A binder for this site on a Bacteroidota antitoxin Xre/MbcA/ParS-like toxin-binding domain-containing protein faced a mixed chemical surface. Aromatic and aliphatic side chains lay among charged and polar ones, across both helices and loops, so nonpolar groups had to be covered without leaving polar groups buried and unpaired.

Target sequence: MVSQAVQLKKIKNIPNIRNYADIFFYIRNHTIDWSYLNYLKELTTFSDEVISDWLNISVKTLRAYRKPETTFKDNLKEHIVLILSLYEHGTSVFEHKENFDQWLNTKNVFFDGNEPKNYLDTIMGIKFIDDRLTAIEYGDNV

Starting minibinder, 66 residues: DEEALEQIKDAIRKNKGSEEALLAELEDLLENEPFSENIKDILRASINYLKAFGLKGFLKAHPPNQ

The predicted pose of the binder on its target:
Amino acid sequence: MVSQAVQLKKIKNIPNIRNYADIFFYIRNHTIDWSYLNYLKELTTFSDEVISDWLNISVKTLRAYRKPETTFKDNLKEHIVLILSLYEHGTSVFEHKENFDQWLNTKNVFFDGNEPKNYLDTIMGIKFIDDRLTAIEYGDNV
Amino acid sequence: DEEALEQIKDAIRKNKGSEEALLAELEDLLENEPFSENIKDILRASINYLKAFGLKGFLKAHPPNQ
Repeated sequence: MVSQAVQLKKIKNIPNIRNYADIFFYIRNHTIDWSYLNYLKELTTFSDEVISDWLNISVKTLRAYRKPETTFKDNLKEHIVLILSLYEHGTSVFEHKENFDQWLNTKNVFFDGNEPKNYLDTIMGIKFIDDRLTAIEYGDNV
Repeated sequence: DEEALEQIKDAIRKNKGSEEALLAELEDLLENEPFSENIKDILRASINYLKAFGLKGFLKAHPPNQ
């Protein structure tokens, strides 16, 4: 019997965002539950208010999802998995998750003066940020 | 506000070789241009990032449009 208290916090093998068929099959082949959401909360330095904004749910709802029996809608599962995939990519590009979070939180002239984190409330916004991470990654000296 | 953003982008493009020159131009824009508070906030964020991460870190985080 698996309990919420013993769940490993590392979630492995999340596919790259640009491999969308792989994301679809990942979600189908894994139980995307509160442990994924809890892992997201541990990865980021951002508040529950920011995370709830990303996921288009209230802070109260976000906190209530700590119960293991909670059933997520498919679009919420997808949103969580895509943000986790983005964090893997962004942490790699910026070398540390804290640096990625700081970049996400800094107003940027190349994003029309917006903070990049403000794009994560939509699937298209997440893909846009991932495209920019790829451009940063391959714009170096290669 | 679009022209103000372009001025800031141009300052970044012109000063890729010198952290001191870039910081000086961004601070000059903040102090002397009649920008909106929104644009000034963007400038302050850019200046703070440059000070925290240096020129190399700044340019990585602010890639020019291609």

In the starting model, binder helix 1 lay against the target loop bearing V109 and F110, helix 3 ran past target Q102, T106 and K107, and helix 4 reached target W103, N108 and I136. Each mutant was made from, and compared with, the best design so far, called the reference. All structures and effects were computed rather than measured, and real binding may differ.

## Mutant 1: I12R

I12R, in binder helix 1, had a strongly negative predicted effect. The isoleucine had only grazed target V109 and F110, and with arginine the binder could not be placed with confidence. A charge beside these nonpolar residues was plausibly unfavorable, although no reliable structure supported that inference.

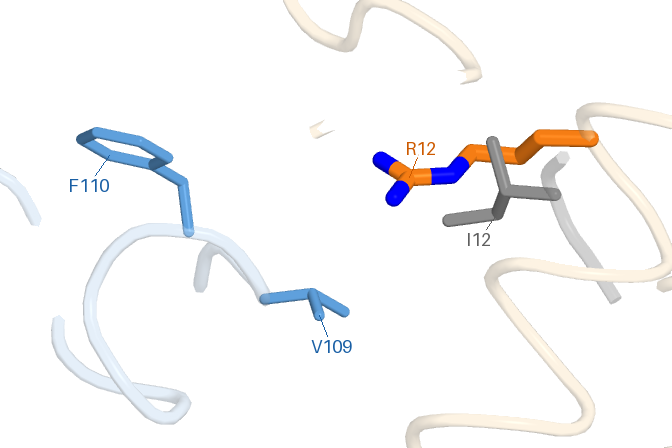
Binder mutation I12R is shown near target V109 and F110, with the old side chain gray, the new one orange and target residues blue. Throughout, dashed lines are the polar contacts of just the one model drawn; the discussion ignores those that don't recur across predictions.

## Mutant 2: K60L

For K60L, in helix 4, the predicted effect was negative. The lysine had rested against target V93 and I136 and hydrogen-bonded to the V93 backbone. Leucine kept I136 and met target D140 but left V93, and its side chain had no donor to replace that bond.

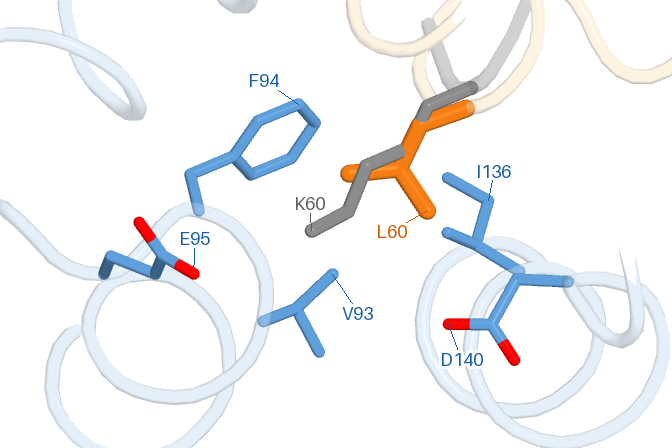
K60L is shown with target V93, I136 and D140.

## Mutant 3: A61R

The predicted effect of A61R, also in helix 4, was strongly negative. The alanine backbone had hydrogen-bonded to target W103 and N108. Arginine lay against target F94 and W103 but kept only the W103 bond, and binder K60 lost its packing against target V93. The bulky, charged side chain probably disturbed a close backbone approach.

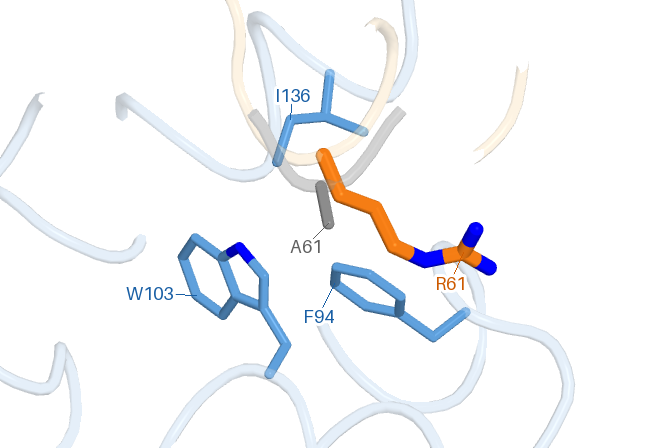
A61R appears beside target F94, W103 and I136.

## Mutant 4: N65D

N65D, in the binder's C-terminal loop, was neutral in its predicted effect. Neither residue held a persistent target contact, so the added charge apparently found no partner.

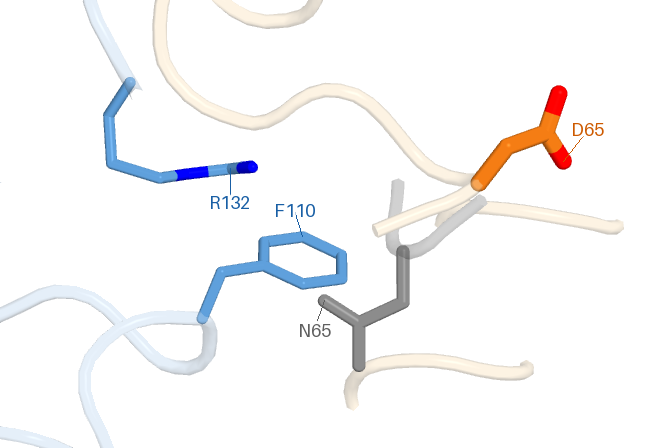
N65D is drawn with target F110 and R132.

## Mutant 5: P63M

P63M, in the same loop, gave a positive predicted effect and became the reference. Proline had touched target I136, whereas methionine lay against target F110. Binder H62 gained contact with target N108, and binder P64 with target R132 and A135. In exchange, binder K60 left target V93, and binder A61 lost its bond to N108. A flexible thioether against an aromatic ring, together with the new neighboring contacts, may have outweighed these losses.

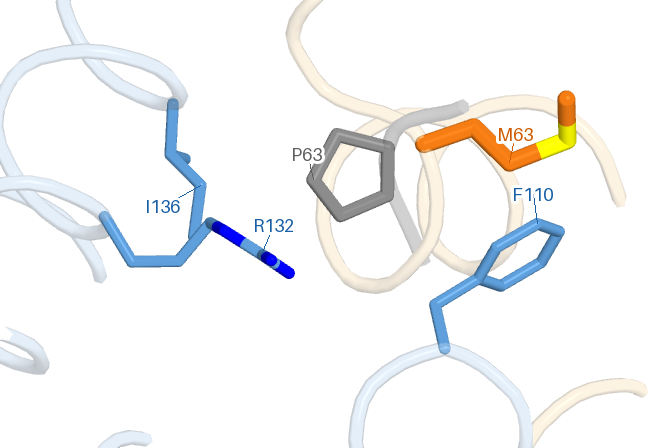
P63M is shown among target F110, R132 and I136.

## Mutant 6: H62M

With H62M, at the end of helix 4, the predicted effect was positive, and the mutation joined P63M in the reference. Histidine had contacted target N108 and F110; methionine lay along target T106 and N108 and bonded to N108 through its backbone. Binder M63 gained a backbone hydrogen bond to target R132, while binder P64 moved from target R132, A135 and I136 to F110. The pliable, nonpolar side chain probably let the main chain settle into better hydrogen-bonding positions.

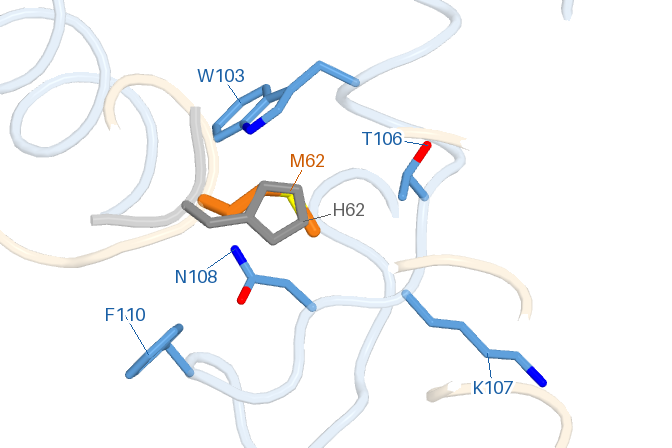
H62M appears with target T106, N108 and F110.

## Mutant 7: I42V

The helix 3 mutation I42V had a neutral predicted effect and was not retained. Both side chains touched target K107, V109 and G113, suggesting that isoleucine's extra carbon was dispensable.

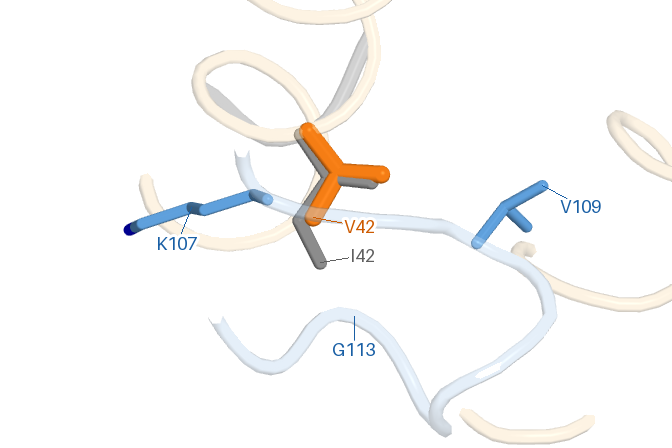
I42V is drawn beside target K107, V109 and G113.

## Mutant 8: K56H

K56H, in helix 4, left the prediction essentially unchanged, and the reference stood. Neither lysine nor histidine engaged the target consistently.

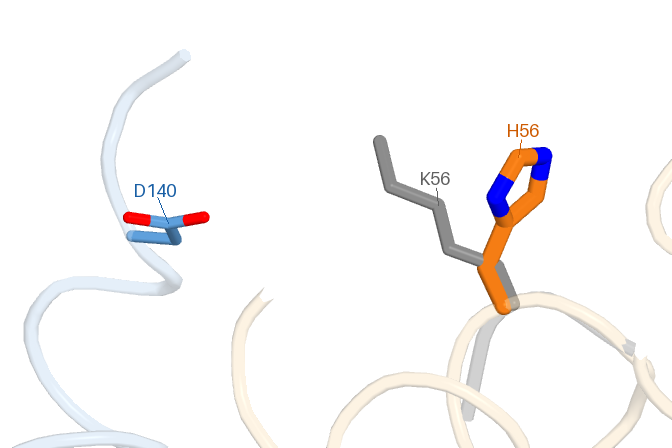
K56H is shown with target D140.

## Mutant 9: Y49L

A negative predicted effect followed Y49L in helix 3. Tyrosine had covered target W103 and T106; leucine kept T106 but met target Q102 in place of W103. Binder F53 traded Q102 for target F94, and binder M62 lost T106. Leucine presumably lacked the reach and flat face that suited tyrosine to the tryptophan.

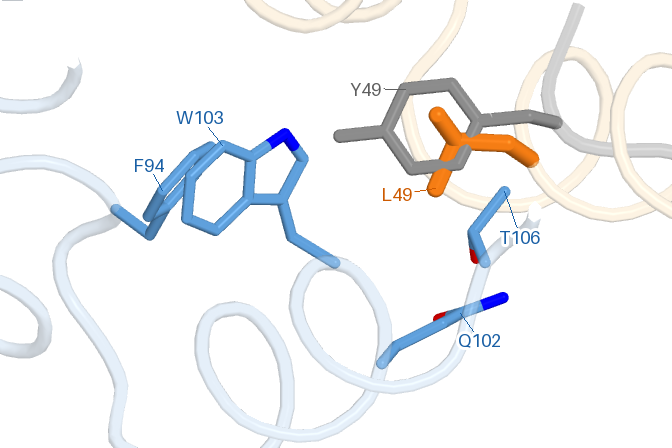
Y49L appears among target F94, Q102, W103 and T106.

## Mutant 10: Y49Q

Y49Q produced a strongly negative predicted effect. Glutamine only brushed target W103 and T106, and contacts of binder A45 with target K107 and binder M62 with T106 disappeared. A flexible polar amide seemed a poor substitute for the ring's broad packing surface.

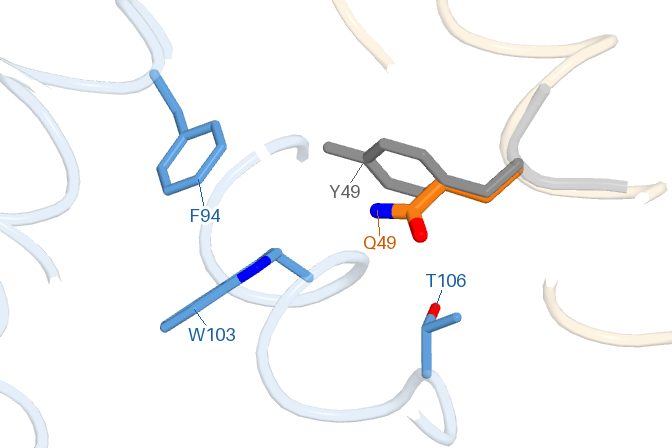
Y49Q is drawn with target F94, W103 and T106.

## Mutant 11: Y49T

For Y49T, the predicted effect was strongly negative. Of tyrosine's contacts, threonine preserved only a marginal one with target T106. Binder A45 also left target K107, and binder F53 left target N99 and Q102, as though the short side chain had loosened much of helix 3.

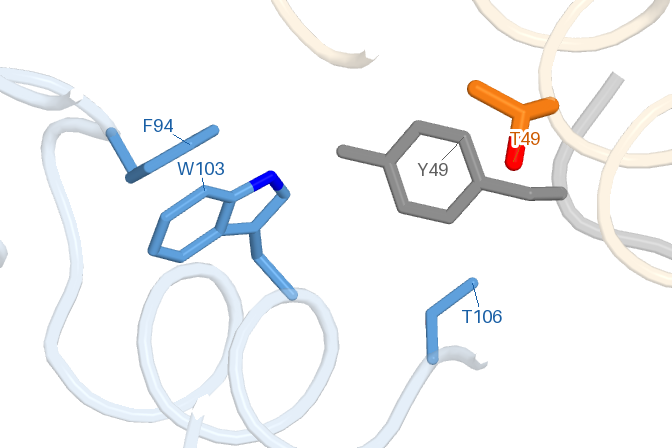
Y49T is shown near target F94, W103 and T106.

## Mutant 12: N65I

The predicted effect of N65I, in the terminal loop, was neutral, so asparagine stayed. Isoleucine reached target A135 and G139 where asparagine had no lasting partner, but the added contact brought no evident benefit.

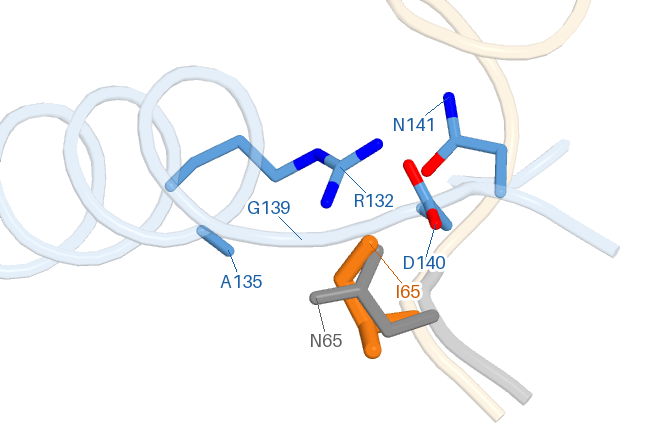
N65I appears beside target A135, G139 and D140.

## Mutant 13: K56Y

K56Y had no appreciable predicted effect and was not carried forward. Unlike lysine, tyrosine reached target V142, while binder M62 lost target T106. The gain and loss may have offset each other.

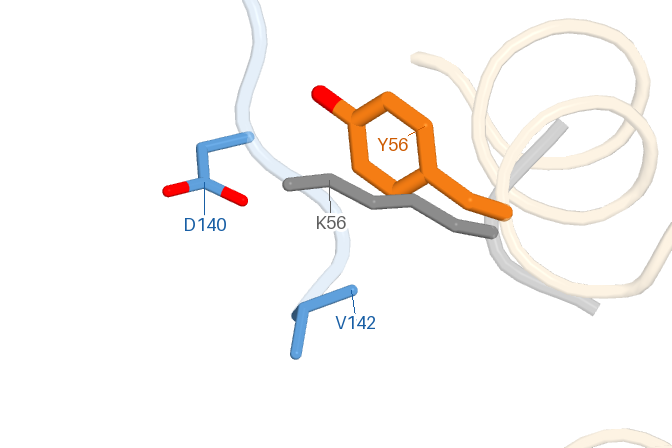
K56Y is drawn with target D140 and V142.

## Mutant 14: P64K

The loop mutation P64K was negative in its predicted effect. Proline had rested on target F110, whereas lysine merely skimmed target R132. Losing a rigid nonpolar ring and bringing like charges together could both have contributed.

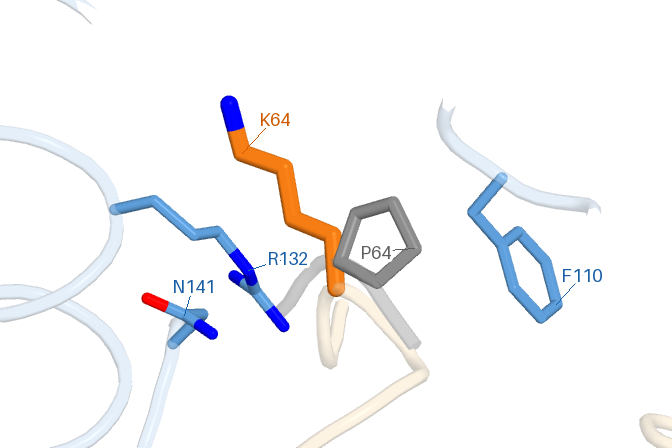
P64K is shown among target F110, R132 and N141.

## Mutant 15: I12M

I12M, in helix 1, had a positive predicted effect and entered the reference. Isoleucine had by then been packing against target F110; methionine lay against target V109. Binder P64 moved from F110 back to target R132, A135 and I136, and binder M63 lost its backbone bond to R132. Flexible like arginine but uncharged, methionine probably suited this nonpolar patch, although the rearranged binder loop may also have mattered.

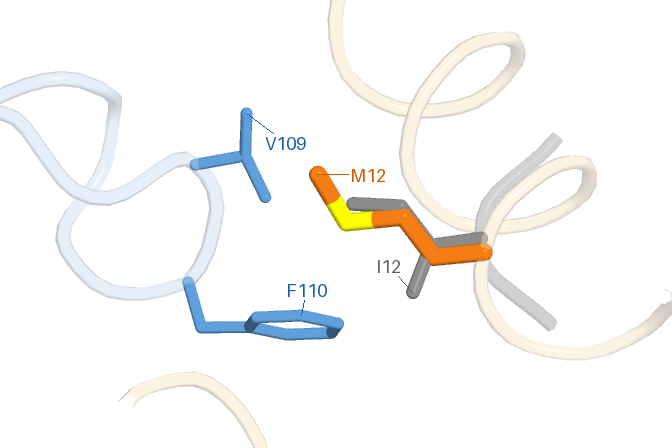
I12M appears next to target V109 and F110.

## Mutant 16: M62N

With M62N, the predicted effect was strongly negative. Asparagine hydrogen-bonded to target N108 but lost methionine's backbone bond to it and the packing against target T106 and N108. Binder M12 gained target F110, and binder P64 exchanged target R132 for a backbone bond with target D140. As with histidine, a polar group apparently could not match methionine's extended nonpolar contact.

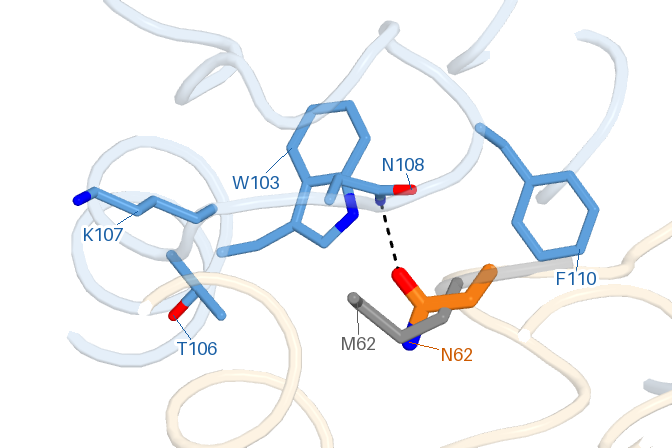
M62N is drawn with target W103, T106 and N108.

## Mutant 17: K9H

K9H, in helix 1, gave a strongly negative predicted effect. Lysine had spanned target V109 and F110; histidine kept only F110, and binder L5, I8 and I42 all lost V109. The lysine's long hydrocarbon stem probably helped seat this target loop in a way a compact ring could not.

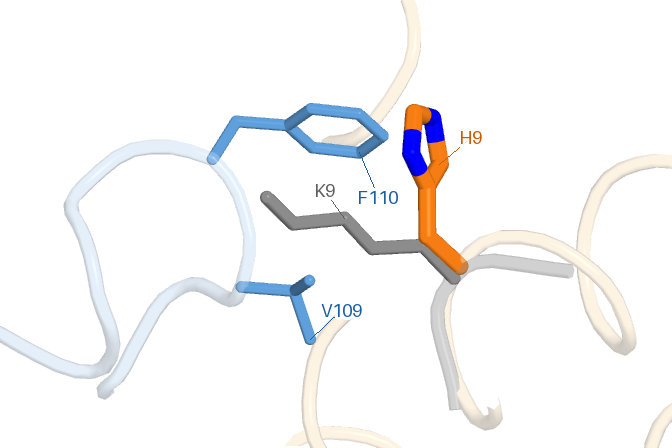
K9H is shown beside target V109 and F110.

## Mutant 18: Y49V

The predicted effect of Y49V was strongly negative. Valine lost tyrosine's contact with target W103 and scarcely reached target T106. Binder A45, A61 and M62 lost target K107, F94 and T106, respectively, although binder M12 gained target F110. The resemblance to threonine suggested that short reach was costly regardless of polarity.

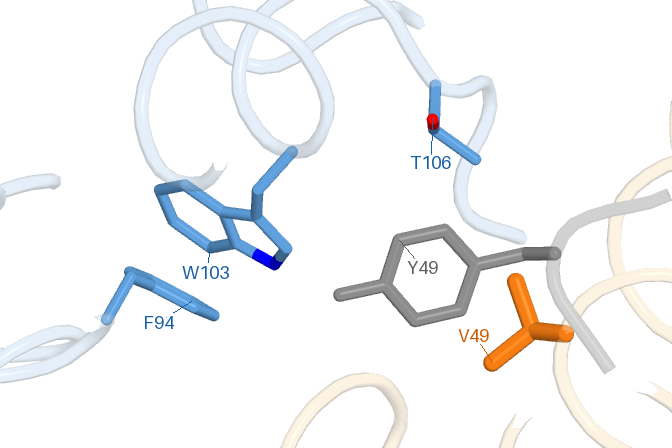
Y49V appears with target F94, W103 and T106.

## Mutant 19: Y49I

Y49I was strongly negative in its predicted effect. Like leucine, isoleucine touched target Q102 and T106 but missed W103. Binder M62 lost both T106 and its backbone bond to target N108. Branching near the helix backbone may have added to the cost, though the two isomers were tested on different references.

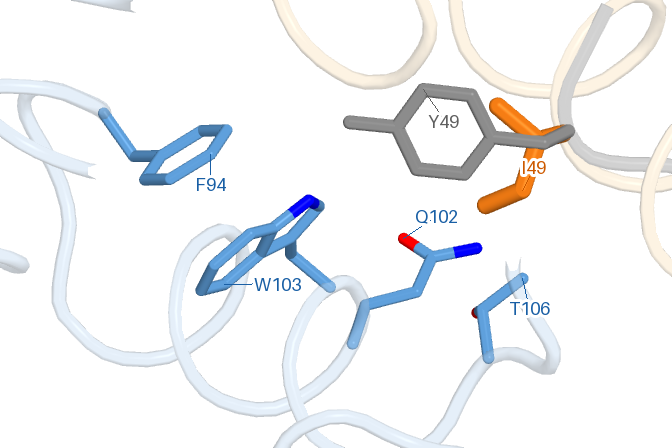
Y49I is drawn among target Q102, W103 and T106.

## The resulting interface

The best design combined I12M/H62M/P63M. Their joint predicted effect relative to the start was strongly positive, and the interface was modelled with confidence.

Final sequence: DEEALEQIKDAMRKNKGSEEALLAELEDLLENEPFSENIKDILRASINYLKAFGLKGFLKAMMPNQ

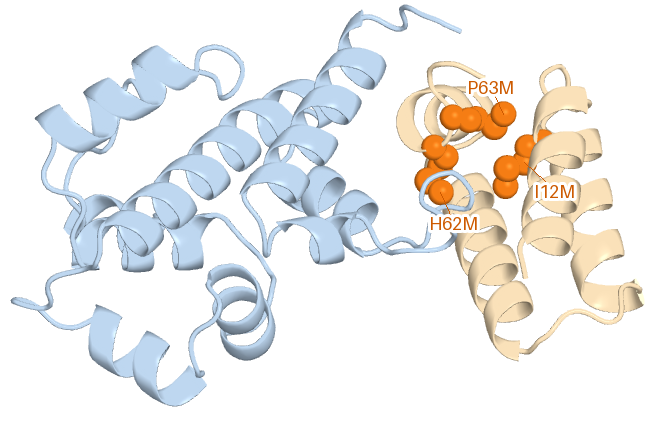
The final complex is shown with the target pale blue, the binder pale orange and side chains differing from the start as orange spheres.

The predictions favored a binder that enclosed target V109 and F110 in hydrocarbon and thioether groups, supplied by L5, I8, the stem of K9, M12, M63 and isoleucine or valine at 42. Along target W103 to N108, they favored tyrosine at binder position 49, a small alanine at 61 and methionine at 62, the last two also making backbone hydrogen bonds. Binder K60 was preferred to leucine and P64 to lysine, whereas positions 56 and 65 were indifferent to the mutations tried. The changes to avoid, on these predictions, were arginine at 12 or 61, histidine at 9, a short polar residue at 62, and a smaller, nonaromatic side chain at 49.